Designing a small binder for a bacterial ASCH domain protein

The chosen site on this bacterial ASCH domain-containing protein posed a mixed chemical problem. Made mostly of loops, it set exposed hydrophobic side chains among positive charges and bare backbone groups. A binder had to cover the greasy parts without leaving the polar ones short of partners.

The target sequence was: MIIERGLSLTQPWATLMASGAKRIETRSWRTNYRGWIAIHAAKGFPSNCKTLCLTEPFASALLSAGVEDLNDLPLGRVIAVTCITDCRPTESFRNISERAFGDYTSGRYGFVCGYPLKLREPIPMKGALGIWRLVRPIRREDLA

The starting design, a 63-residue minibinder, was: QLTAEDYQAMFDSDEDFLLFLARDNGNDSIEELKDFLEENGFGTPEEEEKQFAEDQAEYGVEF

Predicted structure:
């Protein structure tokens, strides 16, 4: 298994995806990409995102993911891999609880993800918009 | 097969493409997108446009 593509998410969404609490990533563009993809935590952690971490359902989901201190959230690095299995219009999803972790405004798309696997050690890496080519592929030996 | 230039040409202008990227990223303006890119250590706006368009040409969908 060699993973050559990544997707950047701002915290806390990156860690929630890595834990499996967040299973659908919403974007304003669709993709035909299917298979394994690296989850990259963006370097920035804006104050509004930090405030969001203190509200439900984010606070409970982060605690369940083992995050006790927001300063411990990984930034600017690949933290996990997940598998994109489907891409559907946001209108087609019926799971209300998942909506708290994305933007389900009509005309957007949800990337259905599953089987998250954490890296043994997060790998520092610059991110990019969209689905981007990793400067260093993720290999099976990188996974916990 | 689409090229990155083919994808970019689907937008009326470079400014329209940047605004699309900004809104997708949760930014209200091109200036906010530029701030985000710098703060996060991403590429320049031009680099990000090219990268995104290349991805969409390879894995994207009909416009």
């Amino acid at each position: 298994m060699i993973i050559e593509r990544g997707l950047s998410l701002t915290q806390p969404w990156a860690t929630l995806m890595a834990s499996g609490a967040k299973r659908i990533e919403t974007r304003s563009w669709r993709t035909n990409y299917r298979g394994w993809i690296a989850i990259h935590a963006a370097k920035g952690f804006p104050s509004n995102c930090k405030t969001l971490c203190l509200t439900e359902p984010f606070a409970s989901a982060l605690l369940s993911a083992g995050v006790e201190d927001l300063n411990d959230l990984p930034l600017g690095r690949v933290i996990a891999v997940t598998c994109i299995t489907d891409c559907r219009p946001t209108e087609s999803f019926r799971n209300i609880s998942e909506r708290a972790f994305g933007d389900y405004t009509s005309g957007r798309y949800g990337f259905v993800c599953g089987y998250p696997l954490k890296l043994r050690e997060p790998i520092p890496m610059k991110g990019a918009l969209g689905i981007w080519r990793l400067v260093r592929p993720i290999r099976r030996e990188d996974l916990a | 097969q689409l090229t990155a230039e083919d994808y970019q040409a689907m937008f009326d202008s470079d400014e329209d493409f940047l605004l699309f990227l900004a809104r997708d990223n949760g930014n209200d303006s091109i200036e906010e997108l530029k701030d985000f890119l710098e703060e996060n250590g991403f590429g320049t706006p031009e680099e990000e446009e090219k990268q995104f368009a290349e991805d969409q040409a390879e894995y994207g969908v009909e416009f």

All structures and binding effects here were computed, and none was tested experimentally. Each variant was made from the best design so far, called the parent, and compared with it.

The first substitution was Q to M at position 8, in the binder's first helix, where the glutamine had no lasting target contact. For binding, it was predicted to be strongly detrimental. The variant could not be placed reliably on the target, which the contacts did not explain.

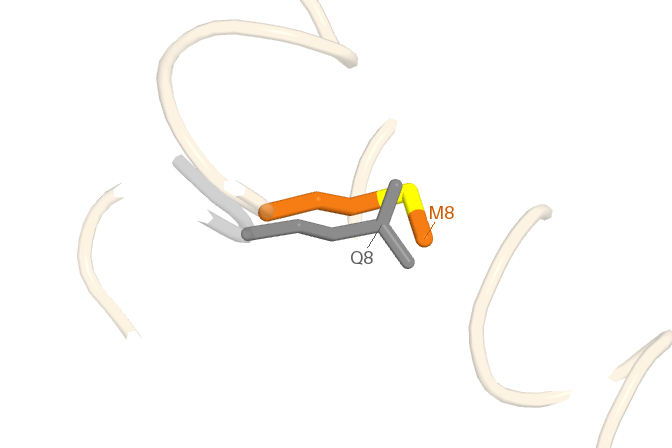
Q to M at position 8, with the old side chain gray, the new one orange and no target residue near enough to appear in blue. Throughout, dashed lines are the polar contacts of just the one model drawn; the text counts only contacts that most of the models share.

Next came E to M at position 49, in helix 4, also without a steady target contact. Compared with the parent, it produced tighter predicted binding and was carried forward. The methionine made no steady contact either, so any benefit was probably indirect.

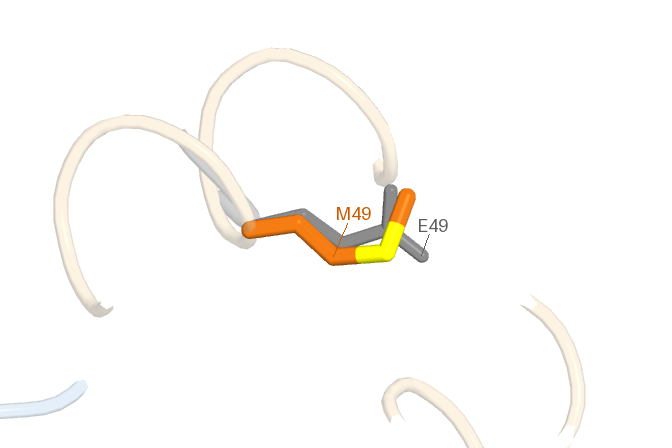
E to M at position 49, with no target residue close enough to draw.

Further along helix 4 was Y to F at position 59. The tyrosine lay against target R5 and Y33, while its backbone hydrogen-bonded to T31 and N32. This variant was predicted to bind less strongly than the parent. Phenylalanine kept the packing but lost both hydrogen bonds, suggesting that a purely nonpolar ring seated this stretch less well.

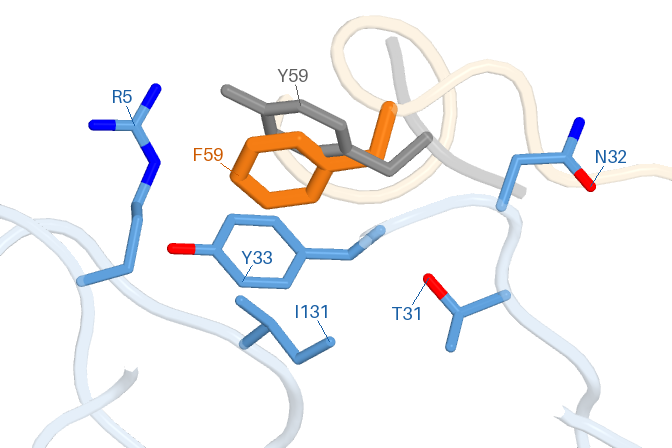
Y to F at position 59, with target R5, T31, N32, Y33 and I131.

Y to E at position 59 replaced the same tyrosine, and its ring contacts, with an acid. Incorporating it boosted predicted affinity, and this became the parent. E59 formed a salt bridge with target R5, which binder E58 gave up, and hydrogen-bonded to T31 and N32. Binder D24 also gained a salt bridge with target R108. Polar partnerships apparently mattered more here than aromatic packing.

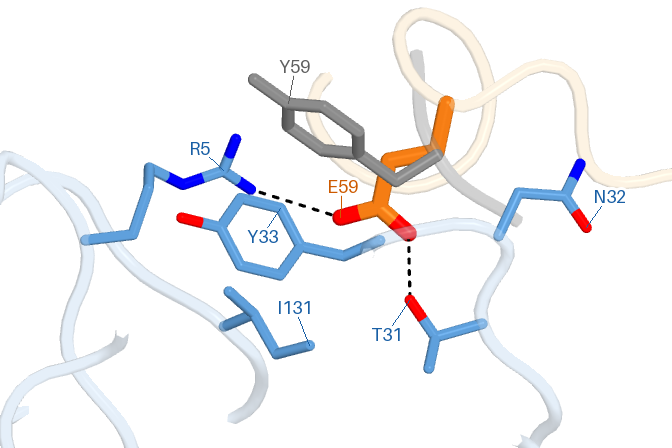
Y to E at position 59, beside target R5, T31, N32, Y33 and I131.

Q to M at position 8 returned, paired with N to L at position 27, in a loop. Neither original residue had a steady target contact. Bearing both, the binder was predicted to bind more strongly, and both were kept. Neither newcomer engaged the target, although binder F52 gained packing on target L129 and binder D55 switched from target R5 to R133. The credit could not be divided, since M8 had been tried alone only in an earlier parent.

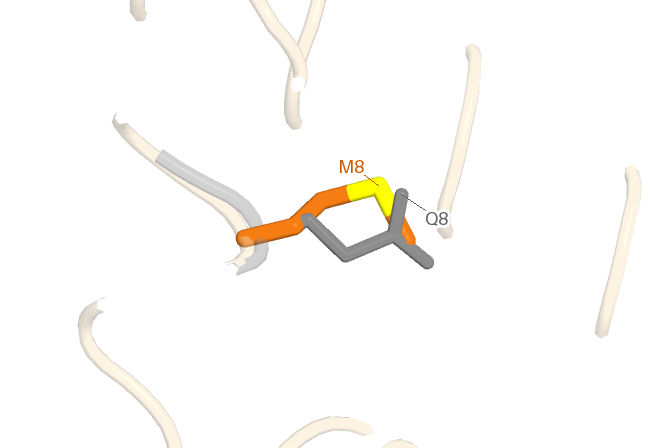
Q to M at position 8, with no target residue within drawing range.

F to L at position 42 altered a binder loop residue that rested on target G127, A128 and L129. The predicted result was a large setback. Leucine touched K126 and A128 instead, and binder E48 lost its hydrogen bond to the target's L129 backbone. The broad ring probably held this loop in register better than a smaller, branched side chain.

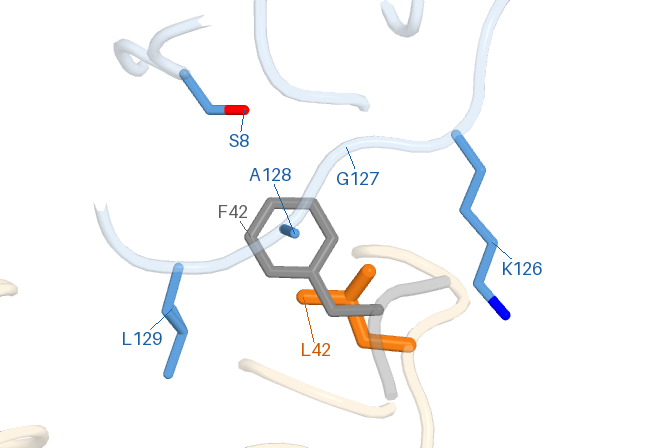
F to L at position 42, with target S8 and K126 through L129.

Two substitutions in helix 4 came together, E to L at position 48 and F to A at position 52. E48 packed against target A128 and L129 and hydrogen-bonded to the latter's backbone, while F52 covered W29, L129 and G130. The pair was predicted to be highly detrimental to binding. No dependable bound arrangement emerged. Losing either the hydrogen bond or the ring could have been responsible.

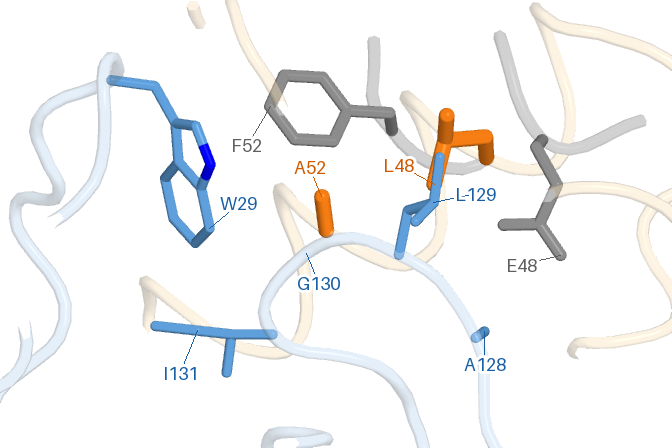
E to L at position 48 and F to A at position 52, overlaid on the earlier design's pose, with target W29 and A128 through I131.

E to F at position 39, in helix 3, replaced a residue that leaned on target G44. Predicted binding was about equivalent to the parent's, so the parent stayed. The ring reached target F45 and P46 as well, but the added contact brought no evident benefit.

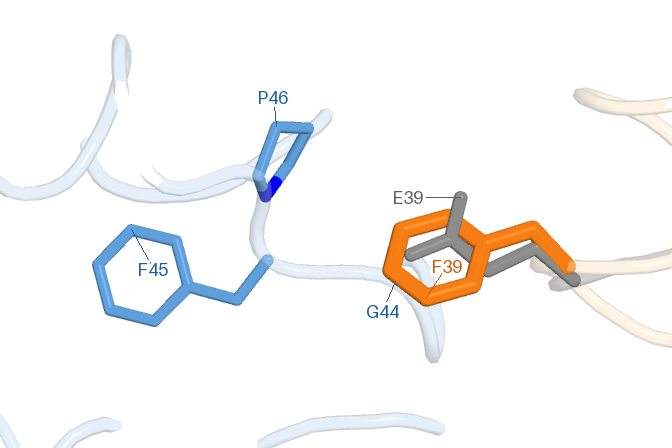
E to F at position 39, with target G44, F45 and P46.

N to S at position 40 was combined with E to D at position 58. N40 hydrogen-bonded to the backbone of target K43 and G44, and E58 paired with R133. The variant was expected to bind less strongly than the parent. D58 preserved the salt bridge, whereas S40 made only a backbone-to-backbone bond with K43. Serine's shorter reach was a plausible cause, though neither substitution was tested alone.

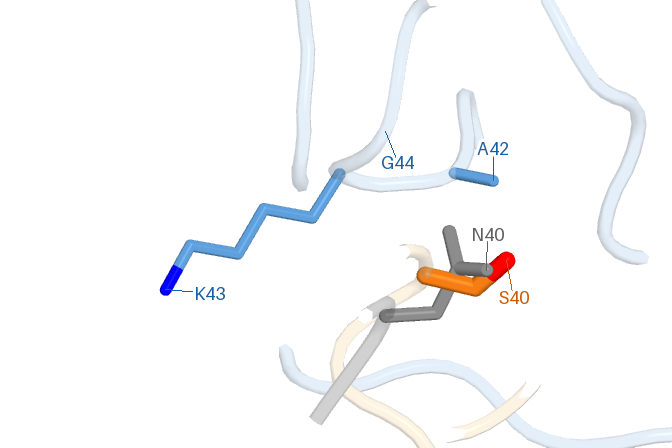
N to S at position 40, with target A42, K43 and G44.

E to I at position 58 changed the acid that paired with target R133. It sharply reduced predicted affinity. Isoleucine found no steady contact, and neighboring binder E59 lost its hydrogen bonds to target T31 and N32. The salt bridge may have helped anchor this whole end of the helix.

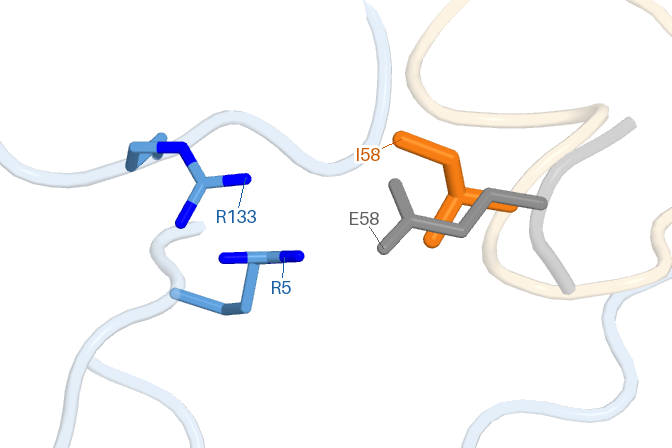
E to I at position 58, with target R5 and R133.

F to Y at position 52 added a hydroxyl to the ring covering target W29, L129 and G130. With it, the binder was modeled to bind far less strongly. Tyrosine retained only G130, and binder D24 lost its salt bridge with target R108. This hydrophobic spot seemed to have no room or partner for the hydroxyl.

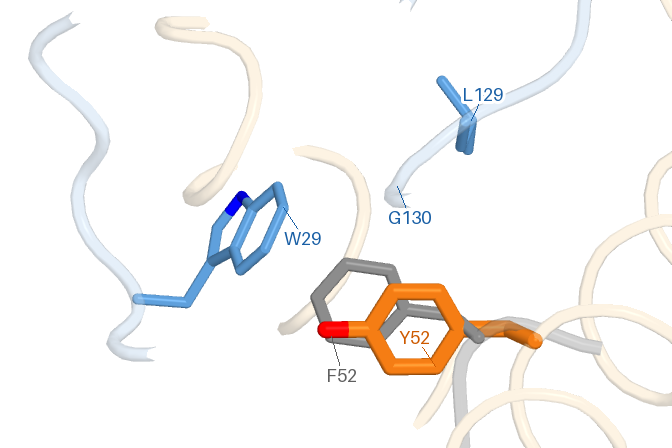
F to Y at position 52, with target W29, L129 and G130.

E to N at position 39 revisited the residue resting on target G44. In the prediction it was a roughly neutral change, and it was not kept. Asparagine only grazed target K43 and G44. With an acid, a ring and an amide faring alike, this position appeared tolerant.

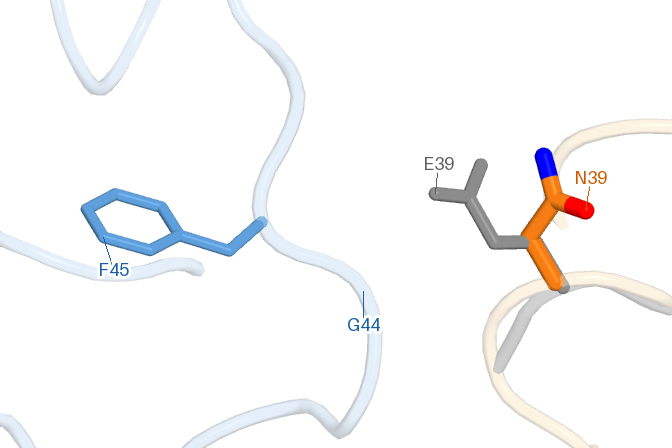
E to N at position 39, with target G44 and F45.

In helix 2, F to V at position 20 shrank a side chain lying against target S28 and W29. For predicted binding, this was severely detrimental. The model found no convincing complex, probably because valine was too short to replace the ring's contact with the tryptophan.

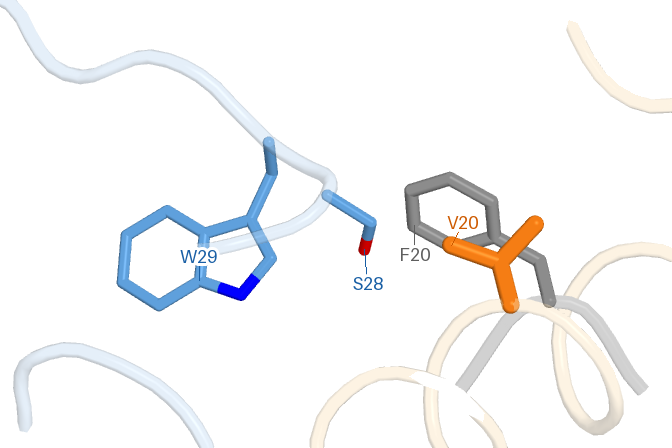
F to V at position 20, with target S28 and W29.

N to H at position 25 came with E to K at position 48. N25 just brushed target L129, while E48 packed on A128 and L129 and bonded to the L129 backbone. Together they produced much looser predicted binding. The variant's placement was uncertain. Lysine could not accept a hydrogen bond and brought positive charge to an already basic site, but the histidine may also have contributed.

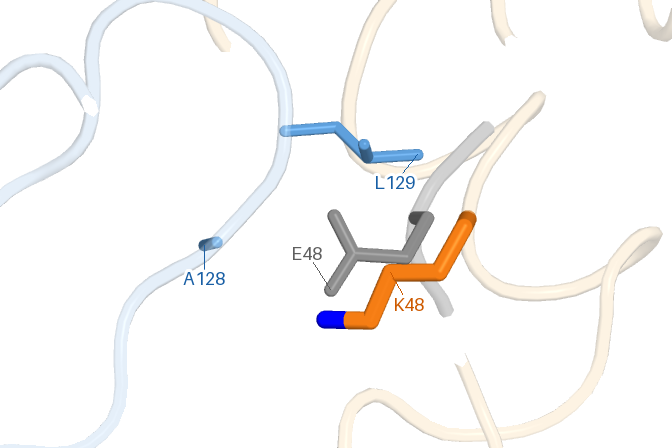
E to K at position 48, with target A128 and L129.

F to D at position 52 put an acid in place of the ring over target W29, L129 and G130. The variant was computed to bind far less strongly than the parent. It had no reliable docked position. As with tyrosine, a polar group seemed ill suited here, and aspartate also gave up the ring's bulk.

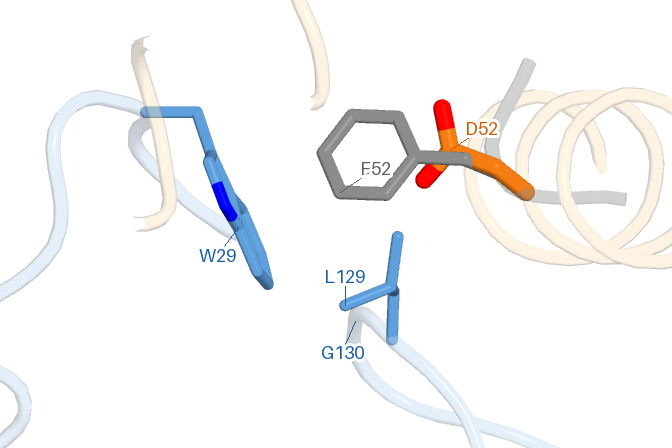
F to D at position 52, with target W29, L129 and G130.

E to S at position 48 shortened the side chain that lay along target A128 and L129 and bonded to the backbone there. Incorporating it reduced predicted affinity. Serine scarcely reached L129, and the hydrogen bond disappeared. Together with the leucine and lysine variants, this suggested a need for both length and a hydrogen-bond acceptor.

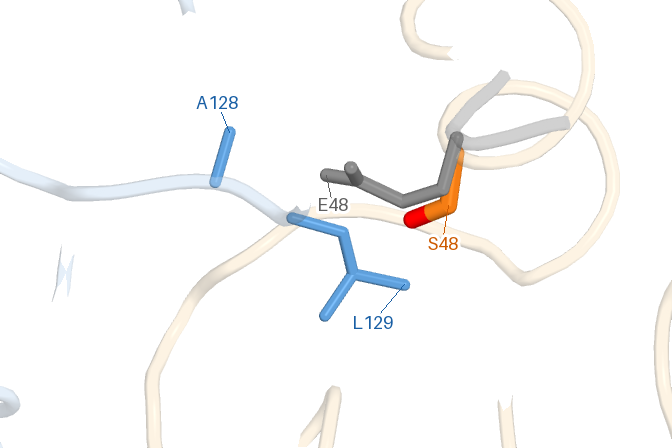
E to S at position 48, with target A128 and L129.

The best design overall carried Q to M at position 8, N to L at position 27, E to M at position 49 and Y to E at position 59. It was predicted to bind far better than the start, with a confidently modeled interface, although only E59 among the four steadily touched the target.

Its sequence was: QLTAEDYMAMFDSDEDFLLFLARDNGLDSIEELKDFLEENGFGTPEEEMKQFAEDQAEEGVEF

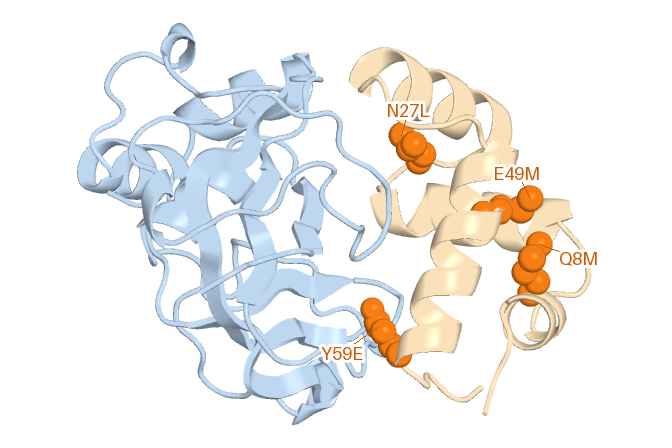
The final complex, with the target pale blue, the binder pale orange and the side chains that differ from the start as orange spheres.

For this target, the predictions favored a hydrophobic center with polar anchors around it. Phenylalanines at binder positions 20, 42 and 52 covered target W29 and the G127 to G130 loop, supported by L21 and L37, which were never varied. Binder E48 and N40 bonded to exposed target backbone, while acids at 24, 55, 58 and 59 met target R108, R133 and R5. Position 39 left room for choice. The changes to avoid were shrinking the three rings, adding polarity at 52, shortening E48 and replacing the acid at 58 with a hydrophobic side chain.